The target is the HTH araC/xylS-type domain-containing protein from Streptomyces.

Target sequence: MSSSARHSIEDYVDTTIAERPRVSDLARVAGLSPDYFTRVFRRTFGMPPREWIVRRRIQRAALLLDQADRSVAQVAAALGYTDSFLFSRQFKAVMGVAPQNYRSR

Starting binder, an 85-residue minibinder: MSDLSPEELKKVFKEIAAAFKELDKVDEDSKEYKEIVNKLIKLFRKLFPELGDQVEALKKAGMKKDKLIDAMVDISVQYQDEVNN

Modelled complex:
């Protein structure tokens, strides 16, 4: 995948992360079919598209937690999680620590 | 996809989240663990039959409690993303 196409995907995801972008939306941005996109994405980014989106979402959550103006539950809601348990499990899986401990680190 | 209304989907997702919290509190060797996992399989099937089959396959493969919960959380979040646009 070209450097320009990678940048476009990263920008799209980062600007839409709270609106929960889908893999099919990323494929559309790249101008590729879903199946072909998934293979090319995996070669380019080193992981499946959905795993990459989850990691970007959790990285945004970490930035929001550093700002110290919202609770863990508020950050989860801002990123479209319907329940803070789901958020906390995914956050710990990505960051290595629970979101409560991340803030107090 | 799912035949459930948006309101019914919200209710099922809420039940799934509650079941995750119950499952997290019980020992993997307990009778309650097996019962809650079976409840979760049924709830995922209610969302979409293939999701229940996917969870059941992970259990049959011997996936341990924490990995199974993480996998089910990922499936739940992924499906929510797909149905919410």
């Amino acid at each position: 995948m070209s450097s320009s196409a990678r940048h476009s995907i990263e920008d799209y995801v980062d600007t839409t992360i709270a609106e929960r972008p889908r893999v099919s939306d990323l494929a559309r941005v790249a101008g590729l079919s879903p199946d072909y996109f998934t293979r090319v994405f995996r070669r380019t980014f080193g992981m499946p598209p959905r795993e990459w989106i989850v990691r970007r979402r959790i990285q945004r959550a970490a930035l929001l937690l550093d700002q110290a103006d919202r609770s863990v539950a508020q950050v989860a809601a801002a990123l479209g999680y319907t329940d803070s348990f789901l958020f906390s499990r995914q956050f710990k899986a990505v960051m290595g620590v629970a979101p409560q401990n991340y803030r107090s680190r | 996809m799912s035949d459930l209304s948006p309101e019914e989907l919200k209710k099922v997702f809420k039940e799934i989240a509650a079941a995750f919290k119950e499952l997290d509190k019980v020992d993997e060797d307990s009778k309650e663990y097996k019962e809650i996992v079976n409840k979760l399989i049924k709830l995922f099937r209610k969302l979409f039959p293939e999701l229940g089959d996917q969870v059941e396959a992970l259990k049959k493969a011997g996936m341990k409690k924490d990995k199974l919960i993480d996998a089910m959380v990922d499936i739940s979040v992924q499906y929510q993303d797909e149905v919410n646009n």

Every structure, contact and outcome below is a structure prediction model's opinion of the interface; nothing here was measured in a lab.

### Variant 1: K21E + E82L

If K21E + E82L is introduced into the starting design, the predicted verdict for binding is a large impairment. K21, on the binder's helix 1, had formed a salt bridge with the target's D83 and rested against F85. E82, near the end of helix 4, only grazed the target's R22. The model could not place the edited binder with confidence, so there are no new contacts to read. A likely reason is charge: K21E sets a negative side chain near the negative D83. E82L also removed a negative charge near an arginine, so the blame can't be divided. The starting design stayed the best design so far.

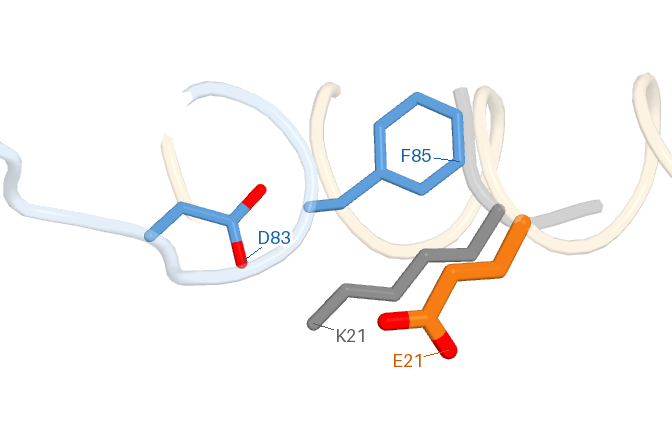
Close-up of K21E, with the old side chain in gray, the new one in orange and the target's D83 and F85 in blue. In every panel, a dashed line is a polar contact in that particular model; the text counts only contacts that most of the models share.

### Variant 2: F20M + D66N

The F20M + D66N variant is predicted to bind the target more avidly than the starting design, by a clear margin. F20, on helix 1, had touched the target's F85 and L86; M20 kept only F85. At the start of helix 4, D66 had held R89 through both a backbone hydrogen bond and a side-chain salt bridge. N66 is neutral, so it kept the backbone bond and lost the salt bridge. V77 also let go of the target's Y81. On paper that is a net loss of contacts, so the contacts don't explain the gain. Both edits were carried forward.

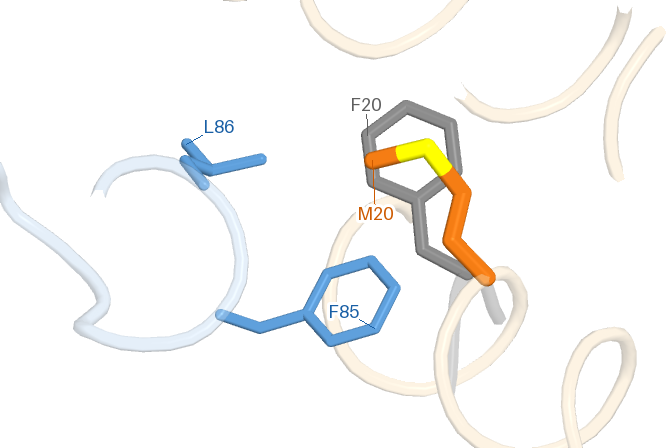
Close-up of F20M beside the target's F85 and L86.

### Variant 3: D70A + Q80M

The interaction made by the D70A + Q80M variant is predicted to lose a great deal of strength against the best design so far. Both positions are on helix 4. D70 had paired its negative charge with the target's R89, and Q80 had hydrogen-bonded to T82. Alanine has no charge and methionine's side chain is a poor hydrogen-bonding partner, so both polar links were probably forfeited. That remains an inference, because the model gave no trustworthy pose for the variant. Neither edit was kept.

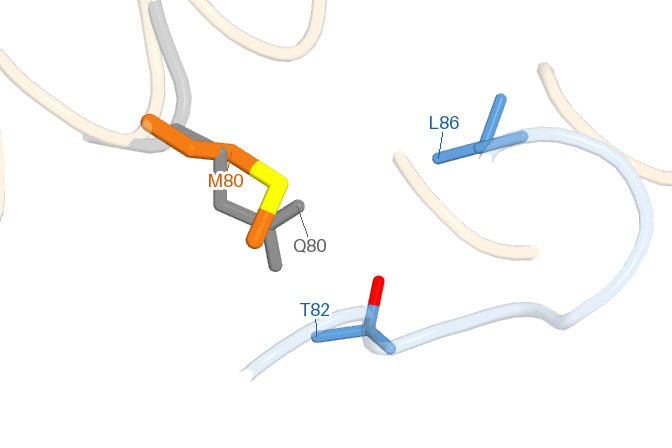
Close-up of Q80M near the target's T82 and L86, with the variant laid onto the earlier design's pose.

### Variant 4: V77I + D81K

Taken as a pair, V77I + D81K appears in the predictions to disfavor binding strongly. V77, in the middle of helix 4's contact face, had rested on the target's L86 and Q90. D81, one turn further along, had made salt bridges with R20 and R57. D81K reverses that charge, and a lysine facing arginines should be repelled, which is the likeliest reason for the drop. V77I is a much milder change, adding a little bulk, but its share can't be separated out. No reliable pose came back, and the best design so far was unchanged.

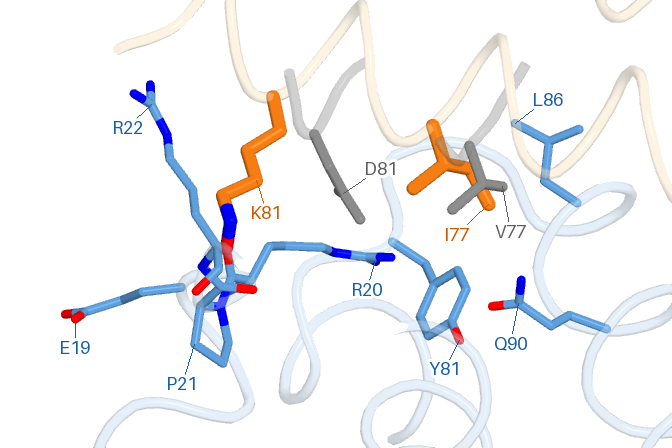
Close-up of V77I and D81K, with the target's E19, R20, P21, R22, Y81, L86 and Q90 drawn.

### Variant 5: F48Q + S76F

F48Q + S76F is, relative to the best design so far, predicted to be roughly neutral for binding the target. F48 is in a loop and had no lasting contact with the target; Q48 had none either. S76, on helix 4, had only brushed the target's L86, while F76 settled against it. Phenylalanine offers a greasy surface that suits leucine, yet the extra contact did not shift the overall prediction. With no advantage shown, neither edit was adopted.

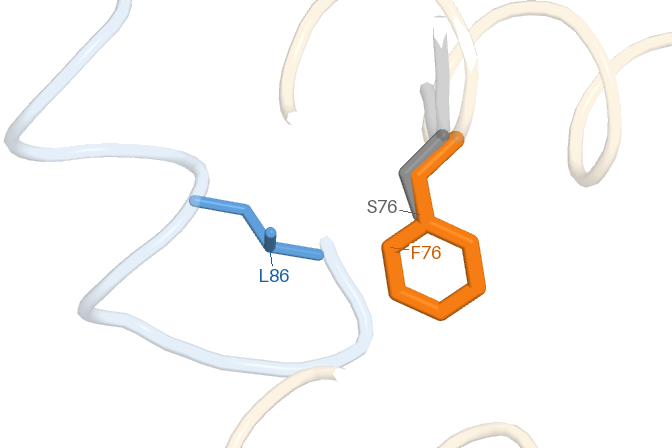
Close-up of S76F and the target's L86.

### Variant 6: N66D + Q78R

If N66D + Q78R is introduced, the predicted verdict for binding is an impairment, a plain one rather than a severe one. N66D restored the starting residue on helix 4, and with it the salt bridge to the target's R89, alongside the backbone hydrogen bond. Q78, further along the helix, had lain against the target's R50. R78 still touched R50, but now with like charge facing like charge, which probably cost binding. The hydrogen bond from D74 to Q90 disappeared too, as did V77's contact with Q90. The best design so far kept N66 and Q78.

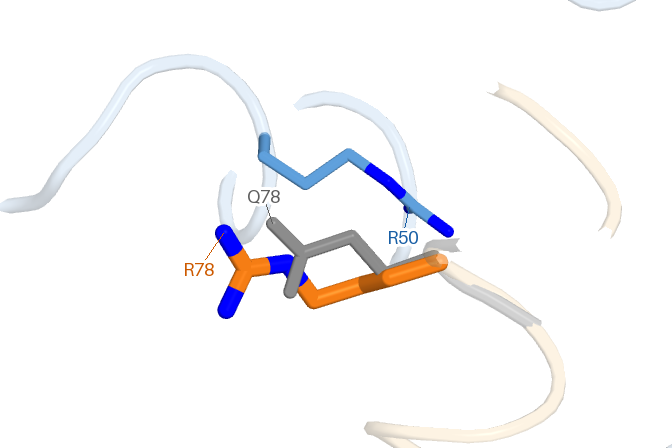
Close-up of Q78R facing the target's R50.

### Variant 7: V73L + D74N

The V73L + D74N variant is predicted to bind the target far less avidly than the best design so far. V73, at the center of helix 4's contact face, had touched the target's L86, R89 and Q90, and its neighbor D74 had hydrogen-bonded to Q90. Both edits look gentle: leucine is still greasy, only larger, and asparagine can still hydrogen-bond, though it has no charge. The model nonetheless lost confidence in the pose. The contacts don't show which edit mattered or why, and both were dropped.

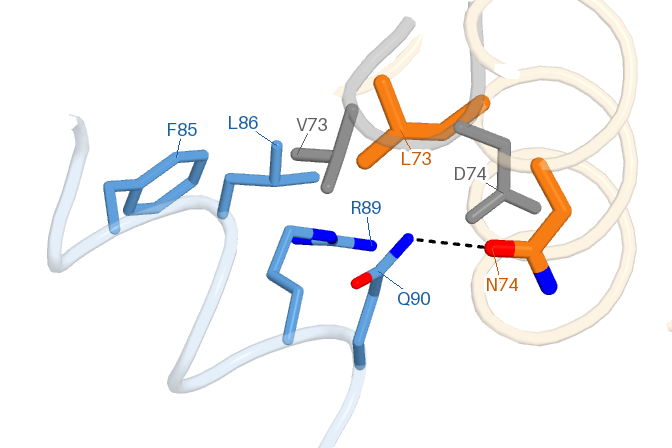
Close-up of V73L and D74N, with the target's F85, L86, R89 and Q90 drawn.

### Variant 8: Q78T + D81L

The interaction made by the Q78T + D81L variant is predicted to lose much of its strength against the best design so far. T78 kept touching the target's R50 and even gained a hydrogen bond to it. L81 still lay against R20, but the salt bridges that D81 had made with R20 and R57 were gone. D74 also lost its hydrogen bond to Q90. Leucine cannot answer the arginines' positive charge, which is a reasonable explanation for the fall, although Q78T came along with it. The earlier residues stayed in place.

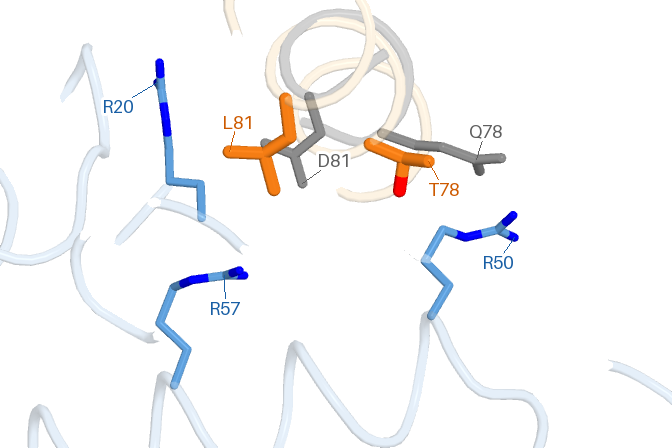
Close-up of D81L and Q78T near the target's R20, R50 and R57.

### Variant 9: Q78K + Q80M

Taken together, Q78K + Q80M appears in the predictions to disfavor binding heavily. K78 lost Q78's contact with the target's R50 and found no steady replacement, as might be expected when one positive side chain meets another. M80 still touched T82 but gave up the hydrogen bond that Q80 had made. N84, near the end of helix 4, picked up a contact with R20, which evidently did not compensate. The two losses can't be weighed separately. The best design so far carried on with both glutamines.

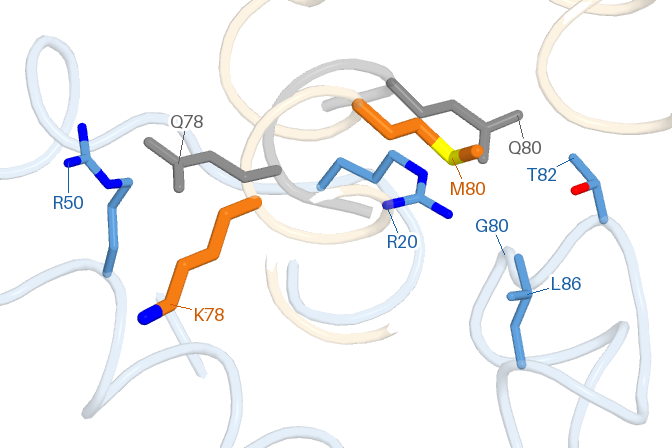
Close-up of Q80M and Q78K, with the target's R20, R50, G80, T82 and L86 drawn.

### Variant 10: M20L + I69F

M20L + I69F is, relative to the best design so far, predicted to be strongly detrimental to binding the target. M20 on helix 1 had touched the target's F85, and I69 on helix 4 had covered F85 and R89. All four side chains involved are greasy, so polarity is not the issue. Shape may be: phenylalanine is bulkier than isoleucine and may not have fitted the same space. With no dependable pose for the variant, that is only a guess, and M20L could have contributed. M20 and I69 both remained.

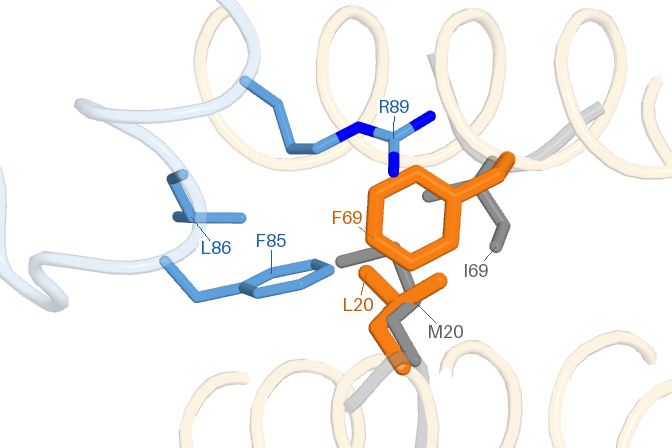
Close-up of I69F and M20L by the target's F85, L86 and R89, with the variant laid onto the earlier design's pose.

### Variant 11: A17P + D81N

If A17P + D81N is introduced, the predicted verdict for binding is a severe impairment. A17, on helix 1, had touched the target's D83; P17 touched both D83 and L86. N81 still lay against R20 but lost the salt bridges to R20 and R57, since asparagine carries no charge. K21's salt bridge with D83 vanished as well, while S76 gained L86 and V77 gained Y81. So several greasy contacts were added and the charged ones were lost. Proline also tends to disrupt helices, so either edit could be responsible. The best design so far stood.

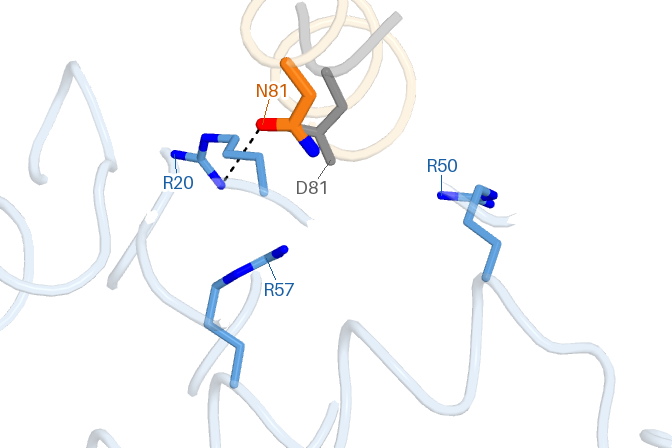
Close-up of D81N and the target's R20, R50 and R57.

### Variant 12: D70L + D81N

The D70L + D81N variant is predicted to bind the target much less avidly than the best design so far. It removed two negative charges from helix 4 at once: D70, which had paired with the target's R89, and D81, which had paired with R20 and R57. Neither leucine nor asparagine can form a salt bridge, so the arginines were probably left without partners. The model offered no pose it trusted, so this rests on the old contacts alone. Both aspartates were retained.

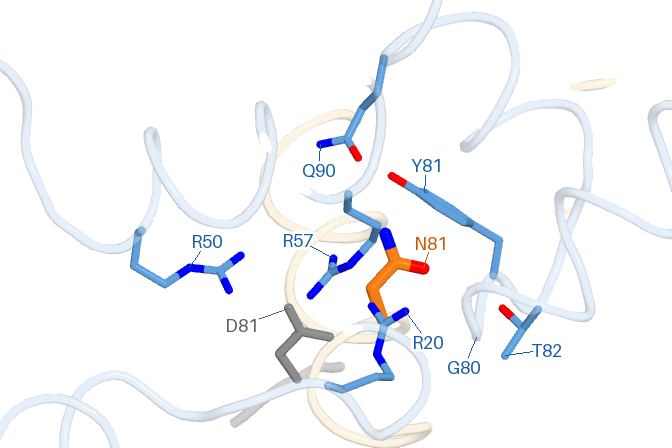
Close-up of D81N, laid onto the earlier design's pose, with the target's R20, R50, R57, G80, Y81, T82 and Q90 drawn.

### Variant 13: V77Y + Q78E

The interaction made by the V77Y + Q78E variant is predicted to lose a large part of its strength against the best design so far. V77 had nestled against the target's L86 and Q90, and Q78 against R50. By charge alone, E78 ought to suit R50. Tyrosine, though, is far larger than valine, and crowding at position 77 is a plausible reason for the result. Without a confident pose, that can't be checked. Neither edit went forward.

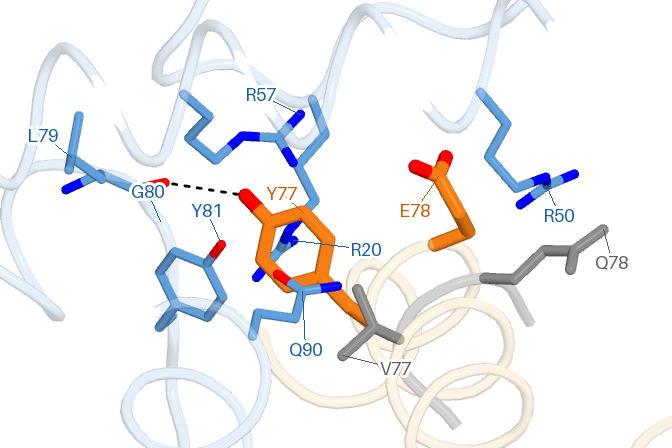
Close-up of V77Y and Q78E, with the target's R20, R50, R57, L79, G80, Y81 and Q90 drawn.

### Variant 14: I69V + Q80L

Taken as a pair, I69V + Q80L appears in the predictions to disfavor binding by a wide margin. I69 had covered the target's F85 and R89; valine is similar but slightly smaller. Q80 had hydrogen-bonded to T82, and leucine has no polar group with which to do that. The lost hydrogen bond is the more obvious suspect, but the model settled on no firm pose, and the smaller side chain at 69 may matter too. The best design so far kept I69 and Q80.

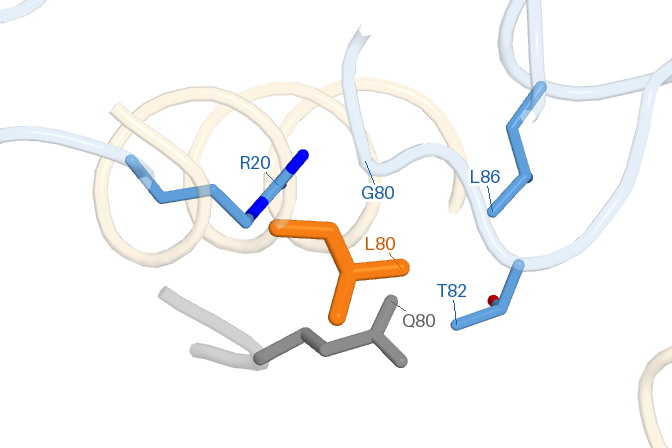
Close-up of Q80L near the target's R20, G80, T82 and L86, with the variant laid onto the earlier design's pose.

### Variant 15: D70E + V73S

D70E + V73S is, relative to the best design so far, predicted to be highly detrimental to binding the target. E70 kept the negative charge that D70 had used to pair with the target's R89, but on a longer side chain. S73 replaced a greasy valine, which had touched L86, R89 and Q90, with something small and polar. Loss of that greasy surface is a sensible inference, though the longer acid may also have fitted poorly. No clear pose emerged to decide between them, and both edits were set aside.

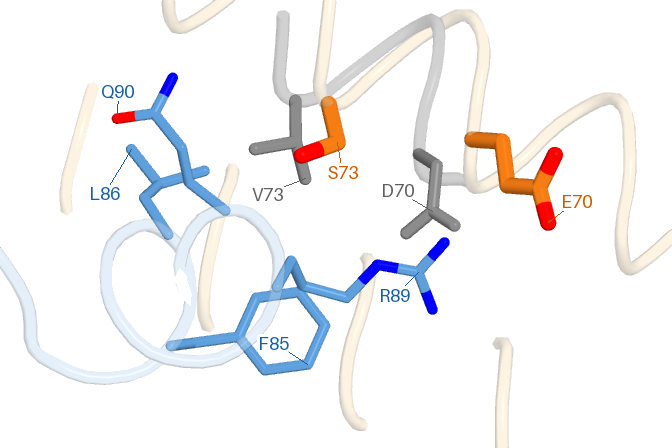
Close-up of V73S and D70E by the target's F85, L86, R89 and Q90.

### Variant 16: N66G + I69V

If N66G + I69V is introduced, the predicted verdict for binding is a major impairment. Oddly, the listed contacts survived. G66 kept the backbone hydrogen bond to the target's R89, which doesn't depend on a side chain, and V69 still touched F85 and R89. The contacts therefore don't explain the drop. Glycine is flexible and may have loosened the start of helix 4, and valine covers slightly less surface than isoleucine, but neither idea is tested here. N66 and I69 stayed.

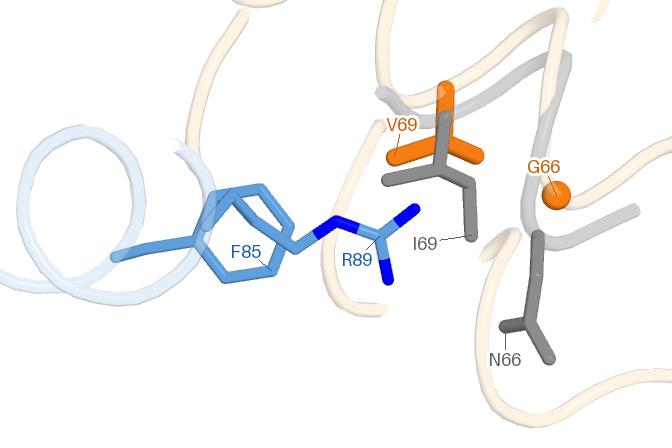
Close-up of I69V and N66G with the target's F85 and R89.

### Variant 17: S76F + N85D

The S76F + N85D variant is predicted to bind the target far less avidly than the best design so far. S76F had appeared before, alongside F48Q, with a neutral result. N85, the binder's last residue, had only skimmed the target's R22. D85 would bring a negative charge toward that arginine, which sounds favorable, yet the model no longer held a confident pose. The contacts don't explain this one. The best design so far was left as it was.

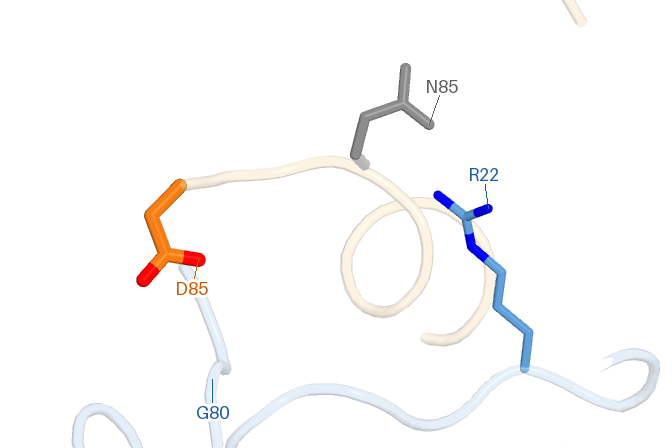
Close-up of N85D near the target's R22 and G80, with the variant laid onto the earlier design's pose.

### Variant 18: N66D + Q78A

The interaction made by the N66D + Q78A variant is predicted to gain strength, clearly, over the best design so far. D66 regained its salt bridge with the target's R89 and kept the backbone hydrogen bond. A78, though small, still touched R50, and the side chain of N84 gained a hydrogen bond to the backbone of E19. The comparison with N66D + Q78R is useful, because only position 78 differs: the predictions preferred alanine to arginine there, probably because alanine brings no positive charge toward R50. Both edits were carried forward, returning position 66 to its original aspartate.

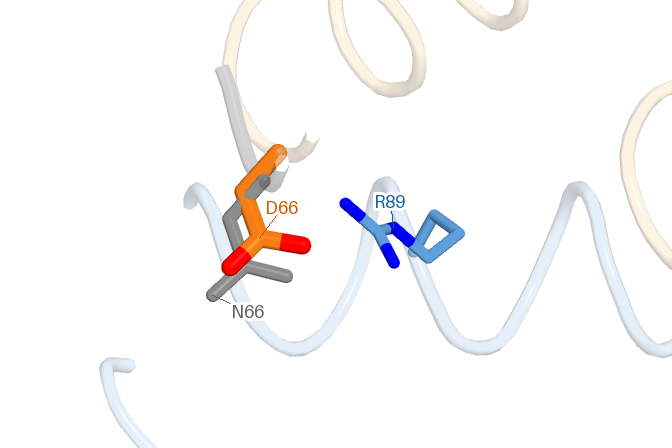
Close-up of N66D and the target's R89.

### Variant 19: S76F + N85Y

Taken together, S76F + N85Y appears in the predictions to favor binding, by a clear margin over the best design so far. F76 again settled against the target's L86, a good match of greasy surfaces. N85 had been touching R22; Y85 instead made a hydrogen bond to R20 through its own backbone. N84's bond to E19 was lost in exchange. Since S76F had been neutral in one earlier pairing and part of a large loss in another, the gain can't be credited to it alone. Both edits were adopted.

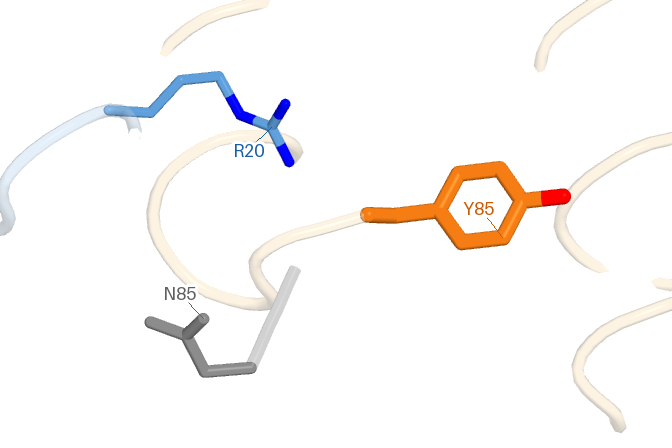
Close-up of N85Y and the target's R20, with the old binder laid onto the new pose.

### The final design

The last variant was the overall best, and it is predicted to bind far better than the starting design. It differs from the start by F20M, S76F, Q78A and N85Y, and the model is confident in its interface.

Final binder sequence: MSDLSPEELKKVFKEIAAAMKELDKVDEDSKEYKEIVNKLIKLFRKLFPELGDQVEALKKAGMKKDKLIDAMVDIFVAYQDEVNY

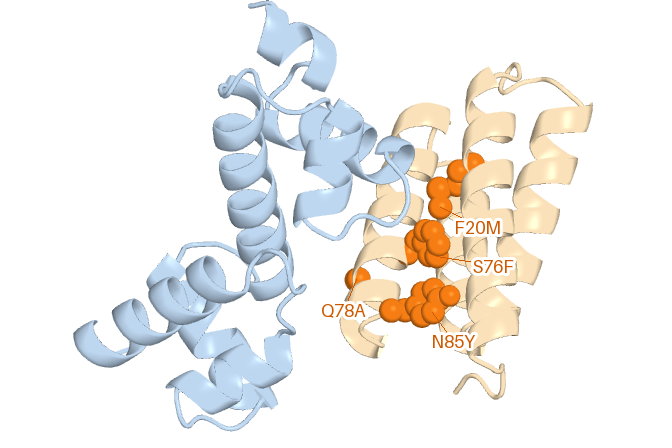
The whole final complex, with the target in pale blue, the binder in pale orange and the side chains that differ from the start as orange spheres.

### What this target wants from a binder

The predictions favor a binder that answers the target's arginines with acids and covers F85 and L86 with well-fitted greasy side chains. Most of that work falls to one face of helix 4, with helix 1 in support.

D81 and D70 look like the key acids. D81 faces R20, R50 and R57, and lysine, leucine and asparagine there all came with large predicted losses. D70 faces R89, and alanine, leucine and even glutamate fared just as badly. Every one of those edits had a partner, so the pattern is suggestive rather than proven. D66 is more forgiving: asparagine appeared in one improved variant, and the return to aspartate in another.

Among the greasy positions, I69, V73 and V77 are best left alone. Larger and smaller replacements at 69 and 73, and larger ones at 77, all sat in heavily losing pairs. Position 20 accepted methionine, while leucine appeared only in a losing pair. Phenylalanine at 76 can cover L86, but its result depended on its company.

Q80 should stay polar to hold T82, since methionine and leucine both coincided with large losses. D74, which bonds to Q90, is also safest unchanged, on the evidence of a single pair. Near R50, position 78 favors small, uncharged alanine. Arginine did worse in a direct comparison, and lysine also sat in a losing pair. Threonine and glutamate did too, so lacking a positive charge isn't enough to guarantee success.

On helix 1, K21 suits D83, and an acid there is a poor bet. Proline at 17 is risky as well. At the tail, tyrosine at 85 was part of a gain and aspartate part of a loss, for reasons the contacts don't settle. Above all, avoid positive charge facing the arginines, and avoid trading the acids on helix 4 for neutral side chains without a strong reason.